The target was a nucleotidyltransferase from Thermoplasmata archaeon HGW-Thermoplasmata-1, possibly a single domain of that protein. The binder was an antibody Fv, with its heavy chain (HC) and light chain (LC) each numbered sequentially.

Target sequence: MDTHALIKIKEFKKELEDANVDPDRVVFFGSRTTDNYRDDSDIDLLVVSKKFRGVNVLKRGVMLYKHWNLDYPVDFICLTPEEFNERKNRFSIVSEALVAGVVV

Starting design: VH: EVQLQESGPSLVKPSQTLSLTCSVTGVSIQSNRWNWIRKFPGNKFEYMGYIEDEESTDYNPSLKSRISFTRDTSKNQFYLKLNSVTTEDTATYYCAIIRRFIWGAGTTVTVSS VL: DVVMTQSPVSLPVSLGDQASISCRSSQSLLNIRGILEFHWFLQKPGQSPKLLIYKLLVRVSGVPDRFSGSGSGTDFTFKISRVEAEDLGVYFCFQDLNGLATFGGGTKLEIK

Folding the sequences together gives this model.
């Protein structure tokens, strides 16, 4: 587990809350939640918010990146609550994140 | 705090082997994908390939027959060898962590008789 | 191998003008998470490359908001809304999907 990344993610979640991004859920997943990761591995985050409704999938991440320190590479998967609920019950990146990830 | 520094000859004769060293500070060599990139006169970049360890390397197909990468974990260094150089290998050579966009300052190598 | 085709090769502008640079990839740059692994950087003479736009849309910290990226699929555009003297140099697109990076041929931004 990359505990330094987890600290940064907790700070990030608070900044999203303060900026009214209204994150229903933030899940830290991928290689940095294991013992086997590279220093240049992406931090993988699943962010669920009703604020993504009506927003183009590629532009959802822009709402988040301005709150992120780009010293660490990151991939955001940004879902509405409806999209999250639909995907959590199937073989998907979402179900994998829920099984192996850390809710922040 | 992470720094990369290239070193090696500035002049190499045609048909010889070019050998370059990248010295790394601020992070362990063992935990990264390490890249070599070169820039030709005329502002053209060419990605040369990467090393993670001796068994996890990948080379640009155009260079594969004459290039090799190695590393030395005790010195926190990684290396490029390019065999049978010609004047077309004249370039500025960079070592880098591409995913974090951290580059060395570059070292200019001229291939000339 | 992914070919990145960048145009124009040279872009003369007056200060205060908008500048627009095009880049096209030979194949999709979407990773398995639906994120485009497509980026823009600047190199000035005697300096190391400086990342400007990350993952299509994200300005790197310290990069002015007059710089922006856009695009979809395989067609990408970089814009400077009002060119300043400090913006001169050679702009490059690149991709790093699936291990081996490839670069556009560069666009030299210069004053008329």
């Amino acid at each position: 587990m990359d505990t330094h990344a987890l600290i940064k993610i907790k700070e990030f979640k608070k900044e999203l809350e303060d900026a009214n991004v209204d994150p229903d859920r933030v899940v830290f997943f991928g290689s940095r939640t294991t013992d086997n990761y590279r220093d240049d591995s992406d931090i993988d985050l699943l962010v669920v918010s009703k604020k993504f409704r009506g927003v183009n999938v590629l532009k959802r991440g822009v709402m988040l990146y301005k709150h992120w320190n780009l010293d660490y590479p990151v991939d955001f998967i940004c879902l509405t609550p409806e999209e999250f609920n639909e995907r959590k019950n199937r073989f998907s990146i979402v179900s994998e994140a829920l099984v192996a990830g850390v809710v922040v | 705090e992470v720094q990369l520094q290239e070193s090696g000859p500035s002049l190499v004769k045609p048909s010889q082997t070019l050998s370059l060293t990248c010295s790394v500070t601020g992070v362990s060599i063992q935990s990264n994908r390490w890249n070599w990139i070169r820039k030709f006169p005329g502002n053209k970049f060419e990605y040369m390939g990467y090393i993670e360890d001796e068994e996890s390397t990948d080379y640009n197909p155009s260079l594969k027959s004459r290039i090799s990468f190695t590393r030395d974990t005790s010195k926190n260094q990684f290396y490029l060898k390019l065999n049978s150089v010609t004047t077309e290998d004249t370039a500025t050579y960079y070592c880098a962590i591409i995913r974090r966009f951290i580059w060395g300052a570059g070292t200019t190598v001229t291939v000339s008789s | 191998d992914v070919v990145m085709t960048q145009s124009p090769v040279s872009l003369p502008v007056s200060l205060g003008d908008q500048a627009s640079i095009s880049c096209r990839s030979s194949q999709s740059l979407l990773n398995i998470r639906g994120i485009l692994e497509f980026h823009w950087f600047l190199q000035k003479p005697g300096q190391s490359p400086k990342l400007l736009i990350y993952k299509l849309l994200v300005r790197v910290s310290g990069v002015p908001d007059r710089f922006s990226g856009s695009g979809s699929g395989t067609d990408f555009t970089f814009k400077i809304s009002r060119v300043e003297a400090e913006d001169l140099g050679v702009y490059f697109c690149f991709q790093d999907l699936n291990g081996l990076a490839t670069f556009g041929g560069g666009t030299k931004l210069e004053i008329k």

The target site comprised an aspartate-rich loop (R38, D39, D40, D42), a second loop (D71, P73), strand residues D44 and V74 to I77, and helical residues L58, K59, V62, Y65 and I93. All structures and binding effects described here were computed, and none was measured. The starting design, the initial running best, could not be placed reliably on the target.

## Design 1: LC R33Y/R59Y

LC R33Y/R59Y was predicted to lose affinity relative to the start. Aromatic rings replaced positive charges in CDR-L1 and CDR-L2, but the pose remained uncertain, so no contact explained the loss.

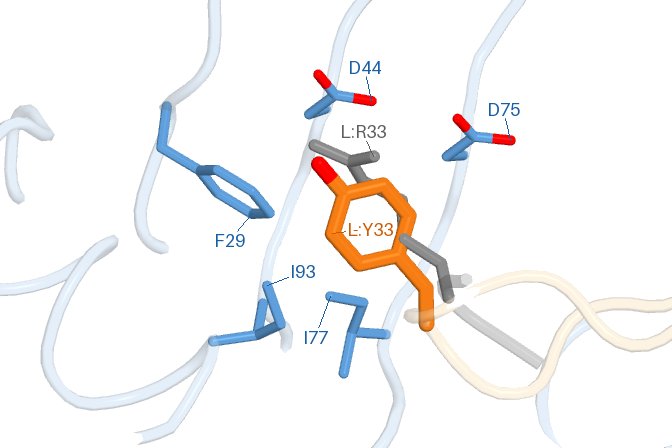
LC R33Y near target F29, D44, D75, I77 and I93, with the old side chain gray, the new one orange and target residues blue. In every panel, a dashed line is a polar contact in that particular model; the text goes by what most predictions agree on, which may be fewer bonds.

## Design 2: HC S31H, LC Y54N

For HC S31H with LC Y54N, modelled binding worsened. CDR-H1 gained a larger polar side chain and the LC framework lost a ring, without a dependable pose emerging.

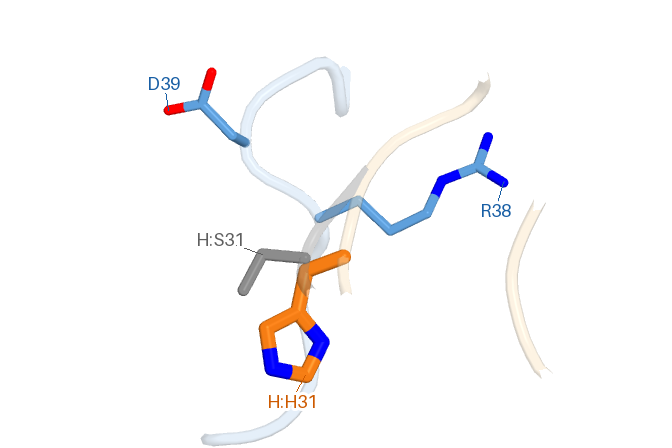
HC S31H near target R38 and D39.

## Design 3: HC R100S, LC L57T

With HC R100S and LC L57T, the computed association deteriorated. Small hydroxyl-bearing residues replaced a CDR-H3 charge and a CDR-L2 leucine, and the placement stayed unresolved.

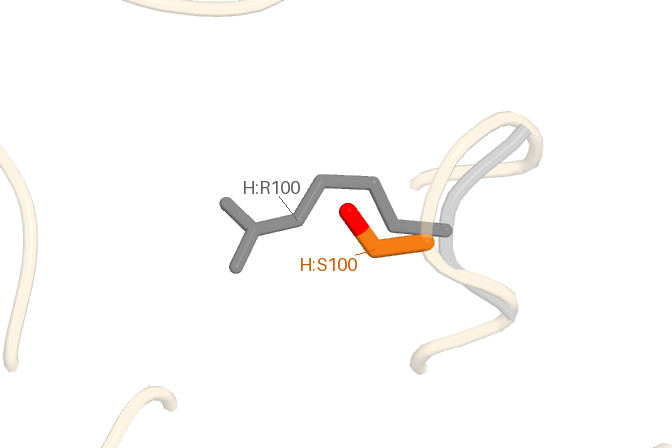
HC R100S, with the old binder laid onto the new pose and no target residue close enough to draw.

## Design 4: LC Y54R/K55A

The prediction for LC Y54R/K55A was a loss in affinity. The pair shifted a positive charge from CDR-L2 to the adjacent framework position and removed a ring. No trustworthy contacts were available to interpret, and the start remained the running best.

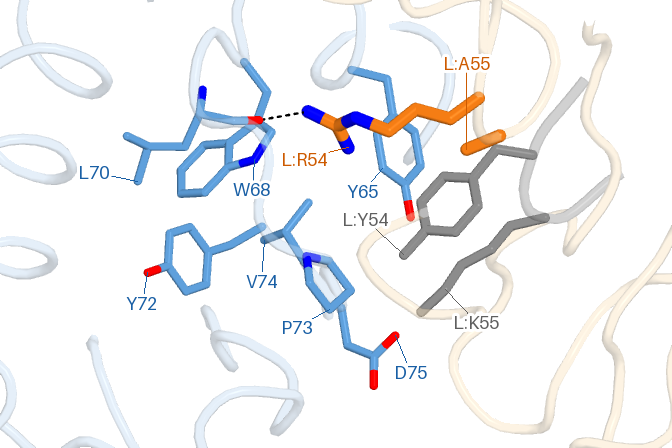
LC Y54R/K55A near target Y65, W68, L70 and Y72 to D75.

## Design 5: HC N32I, LC R33Y

For HC N32I with LC R33Y, predicted binding improved, and this became the running best. A defined pose appeared, with HC I32 in CDR-H1 against target D39 and D40, and LC Y33 against target F29, D44, D75, I77 and I93. Tyrosine plausibly suited this mixed hydrophobic and acidic patch. It had not settled the pose alongside LC R59Y in design 1, however, so neither replacement could be credited alone.

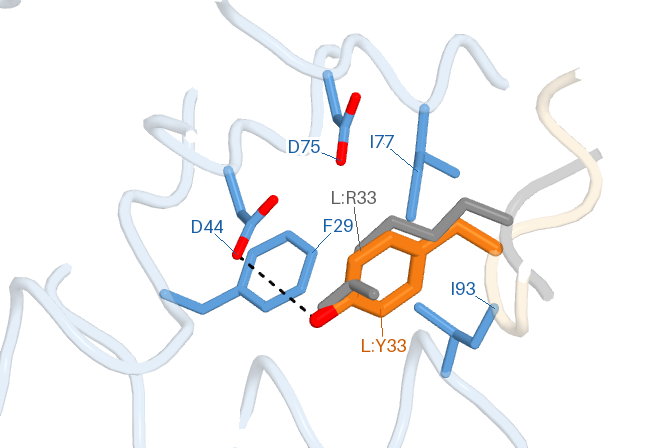
LC R33Y near target F29, D44, D75, I77 and I93.

## Design 6: LC I35Y/K55G

With LC I35Y/K55G, the modelled association deteriorated sharply and the pose became unreliable. LC I35 in CDR-L1 had rested on target D75, while LC K55 had formed salt bridges with target D42 and D75. Losing that charge pairing was a likely cost, although the bulkier tyrosine may also have interfered.

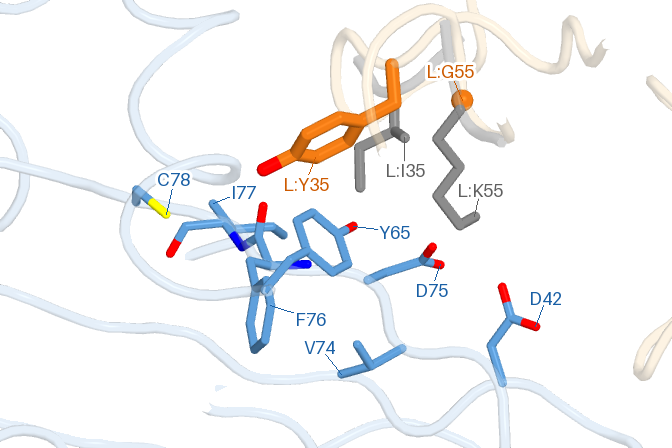
LC I35Y/K55G, laid onto the earlier pose, near target D42, Y65 and V74 to C78.

## Design 7: HC R99K/R100K

HC R99K/R100K gave a predicted gain in affinity and was carried forward. Both CDR-H3 positions stayed positive. HC K99 preserved the salt bridge to target D42, and HC K100 lay against target D40, whereas the arginine had contacted target Y72. LC E37 also no longer sat close to target D42, so relief of repulsion between these acids may have contributed.

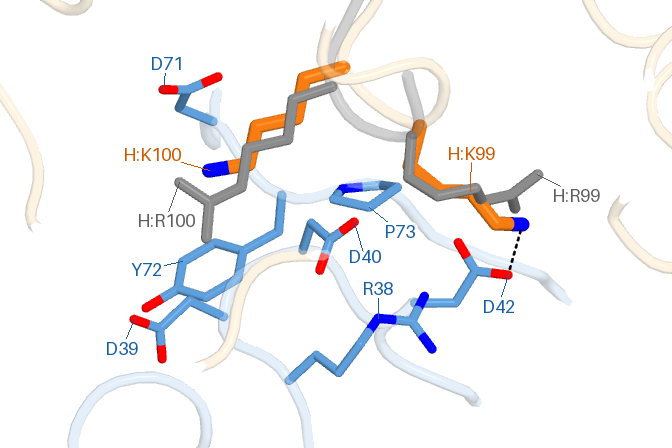
HC R99K/R100K near target R38, D39, D40, D42, D71, Y72 and P73.

## Design 8: HC I32K, LC Y33L

For HC I32K with LC Y33L, computed binding worsened greatly. Both residues introduced in design 5 were replaced, and the model no longer located the binder with confidence. Lysine might have been expected to suit target D39 and D40, but any benefit was outweighed. Lost isoleucine packing or leucine's poorer reach across the patch around target I77 could have been responsible.

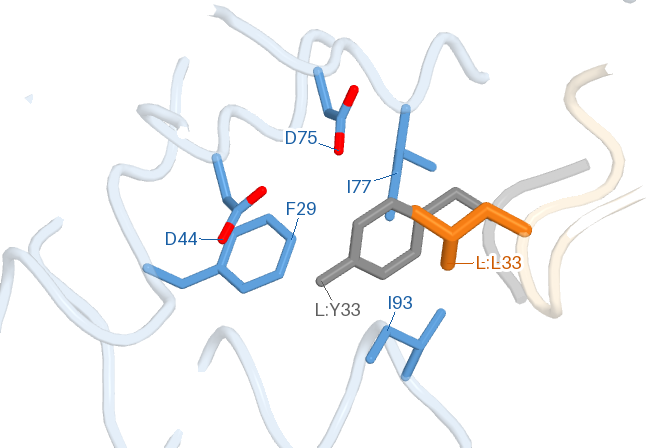
LC Y33L, laid onto the earlier pose, near target F29, D44, D75, I77 and I93.

## Design 9: LC L36V/L57V

With LC L36V/L57V, the predicted association deteriorated. LC L36 in CDR-L1 had packed against target L58, which valine only grazed. LC L57 had covered target L58, K59 and V62, whereas valine reached only V62. This largely hydrophobic helical face apparently needed the length of leucine at one or both positions.

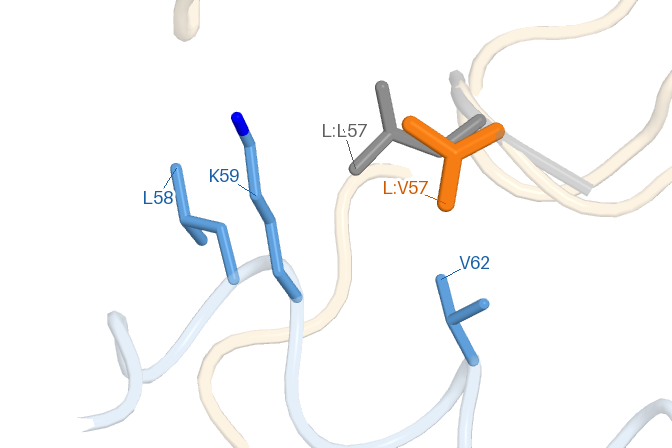
LC L57V near target L58, K59 and V62.

## Design 10: HC R33N, LC Y33F

The prediction for HC R33N with LC Y33F was a large loss in affinity, with no reliable pose. HC R33 in CDR-H1 had lain against target R38, despite their like charges, and made a backbone hydrogen bond with target D40. Asparagine shortened and neutralized it, while phenylalanine removed the hydroxyl from the LC ring near target D44 and D75. The effects could not be separated.

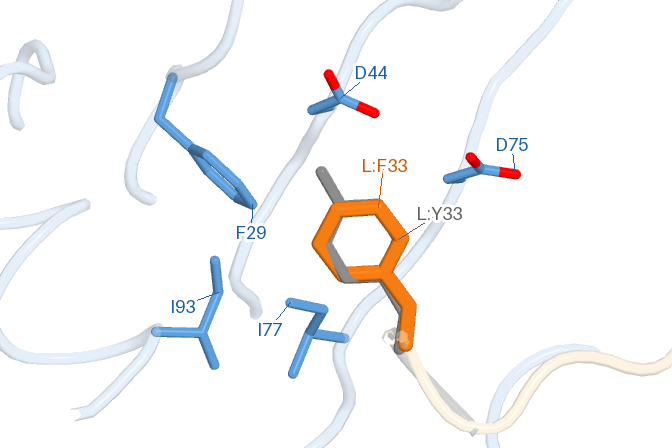
LC Y33F, laid onto the earlier pose, near target F29, D44, D75, I77 and I93.

## Design 11: HC I32F

For HC I32F, modelled binding held about level, and design 7 remained the running best. Phenylalanine packed against target D39 and D40 as isoleucine had. HC S31 gained contact with target D39, and HC K100 hydrogen-bonded to the backbone of target D71, without clear benefit. The position appeared to accept either hydrophobic shape.

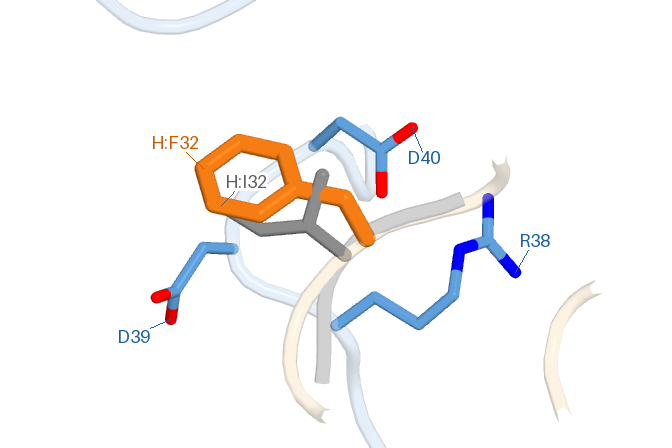
HC I32F near target R38, D39 and D40.

## Design 12: HC I97Y

With HC I97Y, the computed association deteriorated severely. The CDR-H3 isoleucine had contacted target D40, and tyrosine left the binder without a settled placement. There was probably too little room here for a large ring.

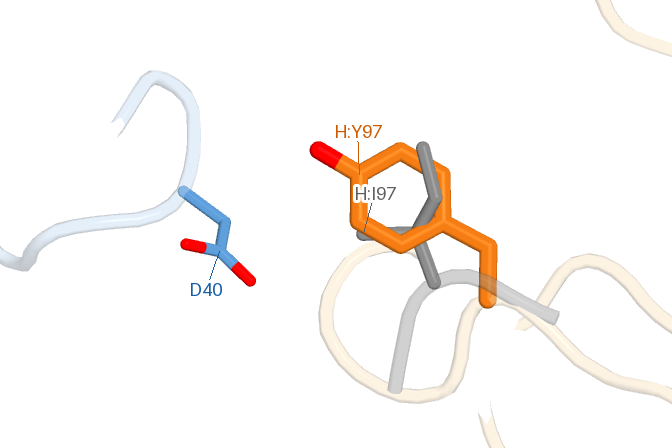
HC I97Y near target D40.

## Design 13: HC K99D/K100N

HC K99D/K100N produced a large predicted loss in affinity and an uncertain pose. The lysines had paired with target D42 and lain against target D40, respectively. Removing both positive charges and presenting a carboxylate to this acidic loop probably turned attraction into repulsion.

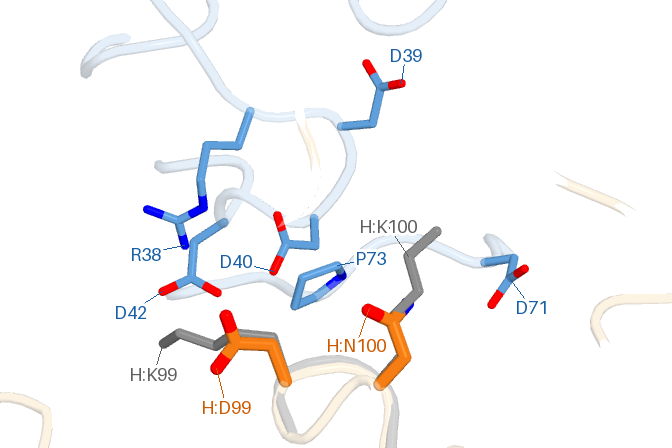
HC K99D/K100N, laid onto the earlier pose, near target R38, D39, D40, D42, D71 and P73.

## Design 14: HC R33E

For HC R33E, predicted binding worsened markedly. Glutamate could in principle have paired with target R38, but the pose lost definition instead. Together with design 10, this suggested that arginine's packing and its charge near the surrounding aspartates outweighed any repulsion from target R38.

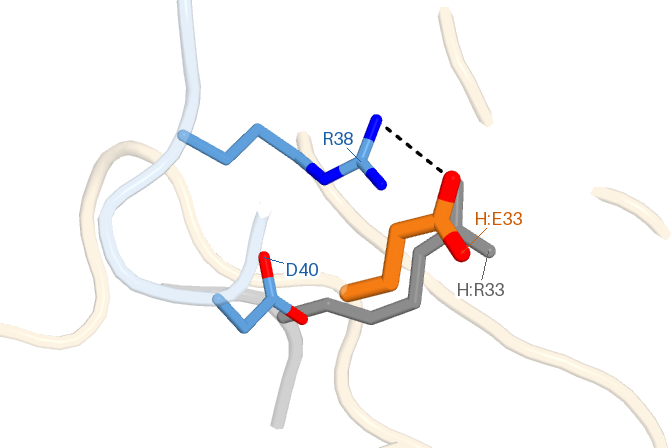
HC R33E near target R38 and D40.

## Design 15: LC Y33K

With LC Y33K, the modelled association improved, giving a new running best. Lysine gave up the ring's contacts with target F29 and I93, kept packing against target D75 and I77, and formed salt bridges with target D44 and D75. Charge pairing evidently repaid the lost aromatic surface. The poorly placed starting design had carried arginine here, so a positive charge at this position was not sufficient by itself.

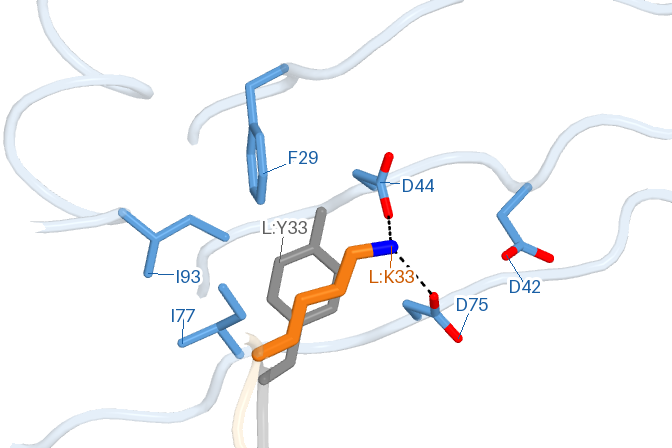
LC Y33K near target F29, D42, D44, D75, I77 and I93.

## Design 16: LC G34L/K55H

The prediction for LC G34L/K55H was a large loss in affinity. In CDR-L1, glycine had only brushed target L58, and leucine made merely glancing contact with target V57, L58 and R87. LC K55 had packed against target Y65 and paired with target D75, whereas histidine offered only a hydrogen bond to Y65. As in design 6, the missing salt bridge was a likely cause, though never tested alone.

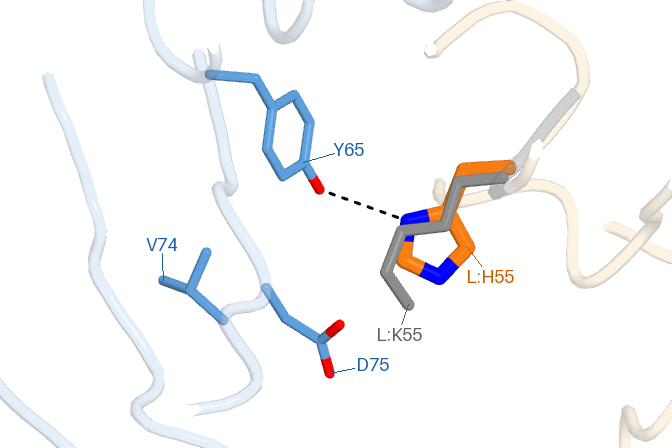
LC K55H near target Y65, V74 and D75.

## Design 17: LC I35V/Y54D

For LC I35V/Y54D, computed binding worsened greatly. Valine reduced the packing against target D75 to faint contact with D75 and F76. Framework residue LC Y54 had rested on target Y65, but aspartate made no persistent contact. Both replacements removed packing surface, and the added negative charge may also have been unfavorable near this acidic site.

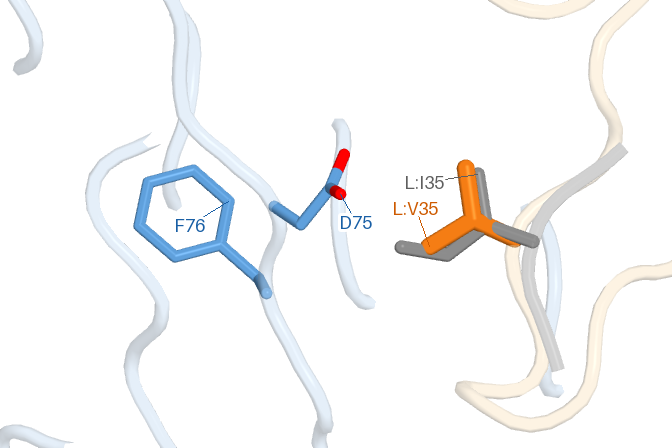
LC I35V near target D75 and F76.

## Design 18: HC E52D, LC G34N

With HC E52D and LC G34N, the predicted association held, and the running best was unchanged. HC E52 in CDR-H2 had packed against target R38 and formed a salt bridge with it, while the shorter aspartate scarcely reached it. LC N34 only skimmed target L58 and R87. The salt bridge may have been dispensable, unless the asparagine offset its loss.

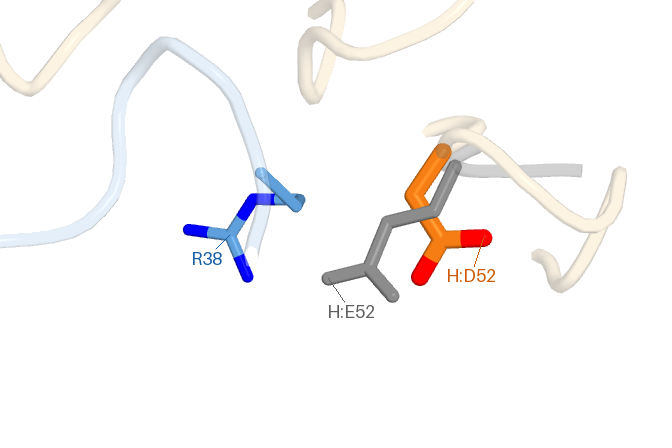
HC E52D near target R38.

## Interface preferences

Design 15 was the best overall, carrying HC N32I/R99K/R100K and LC R33K. It had a confidently modelled interface and was predicted to bind far better than the start.

Final design: VH: EVQLQESGPSLVKPSQTLSLTCSVTGVSIQSIRWNWIRKFPGNKFEYMGYIEDEESTDYNPSLKSRISFTRDTSKNQFYLKLNSVTTEDTATYYCAIIKKFIWGAGTTVTVSS VL: DVVMTQSPVSLPVSLGDQASISCRSSQSLLNIKGILEFHWFLQKPGQSPKLLIYKLLVRVSGVPDRFSGSGSGTDFTFKISRVEAEDLGVYFCFQDLNGLATFGGGTKLEIK

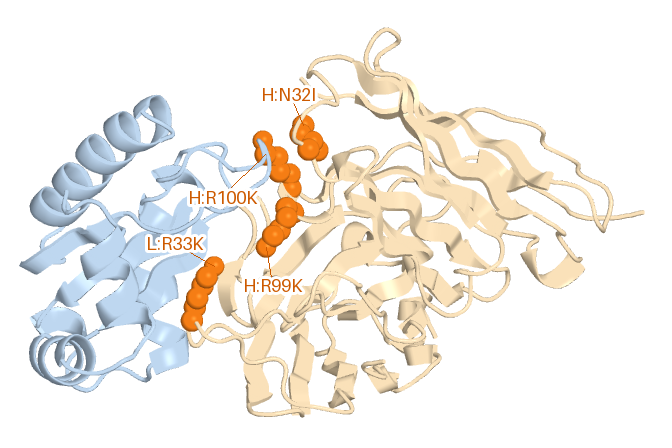
The whole final complex, with the target pale blue, the binder pale orange and side chains that differ from the start as orange spheres.

The predictions favored long, positive side chains facing the target's aspartates: HC K99 at D42, LC K33 at D44 and D75, and LC K55 at D75. They also favored retaining HC R33 beside target R38 and D40. HC K100, which finally rested on target P73, was favored as part of the lysine pair.

Around these charges, the models preferred close packing: isoleucine or phenylalanine at HC 32 against target D39 and D40, LC I35 against target D75, LC L36 and L57 on the helical face around target L58, and LC Y54 against target Y65. Much of this evidence came from paired replacements. The salt bridge from HC E52 to target R38 appeared less important.

The predictions argued against acidic residues at HC 33 or HC 99, a bulky ring at HC 97, removal of the LC K55 charge, and shortening of the hydrophobic LC side chains.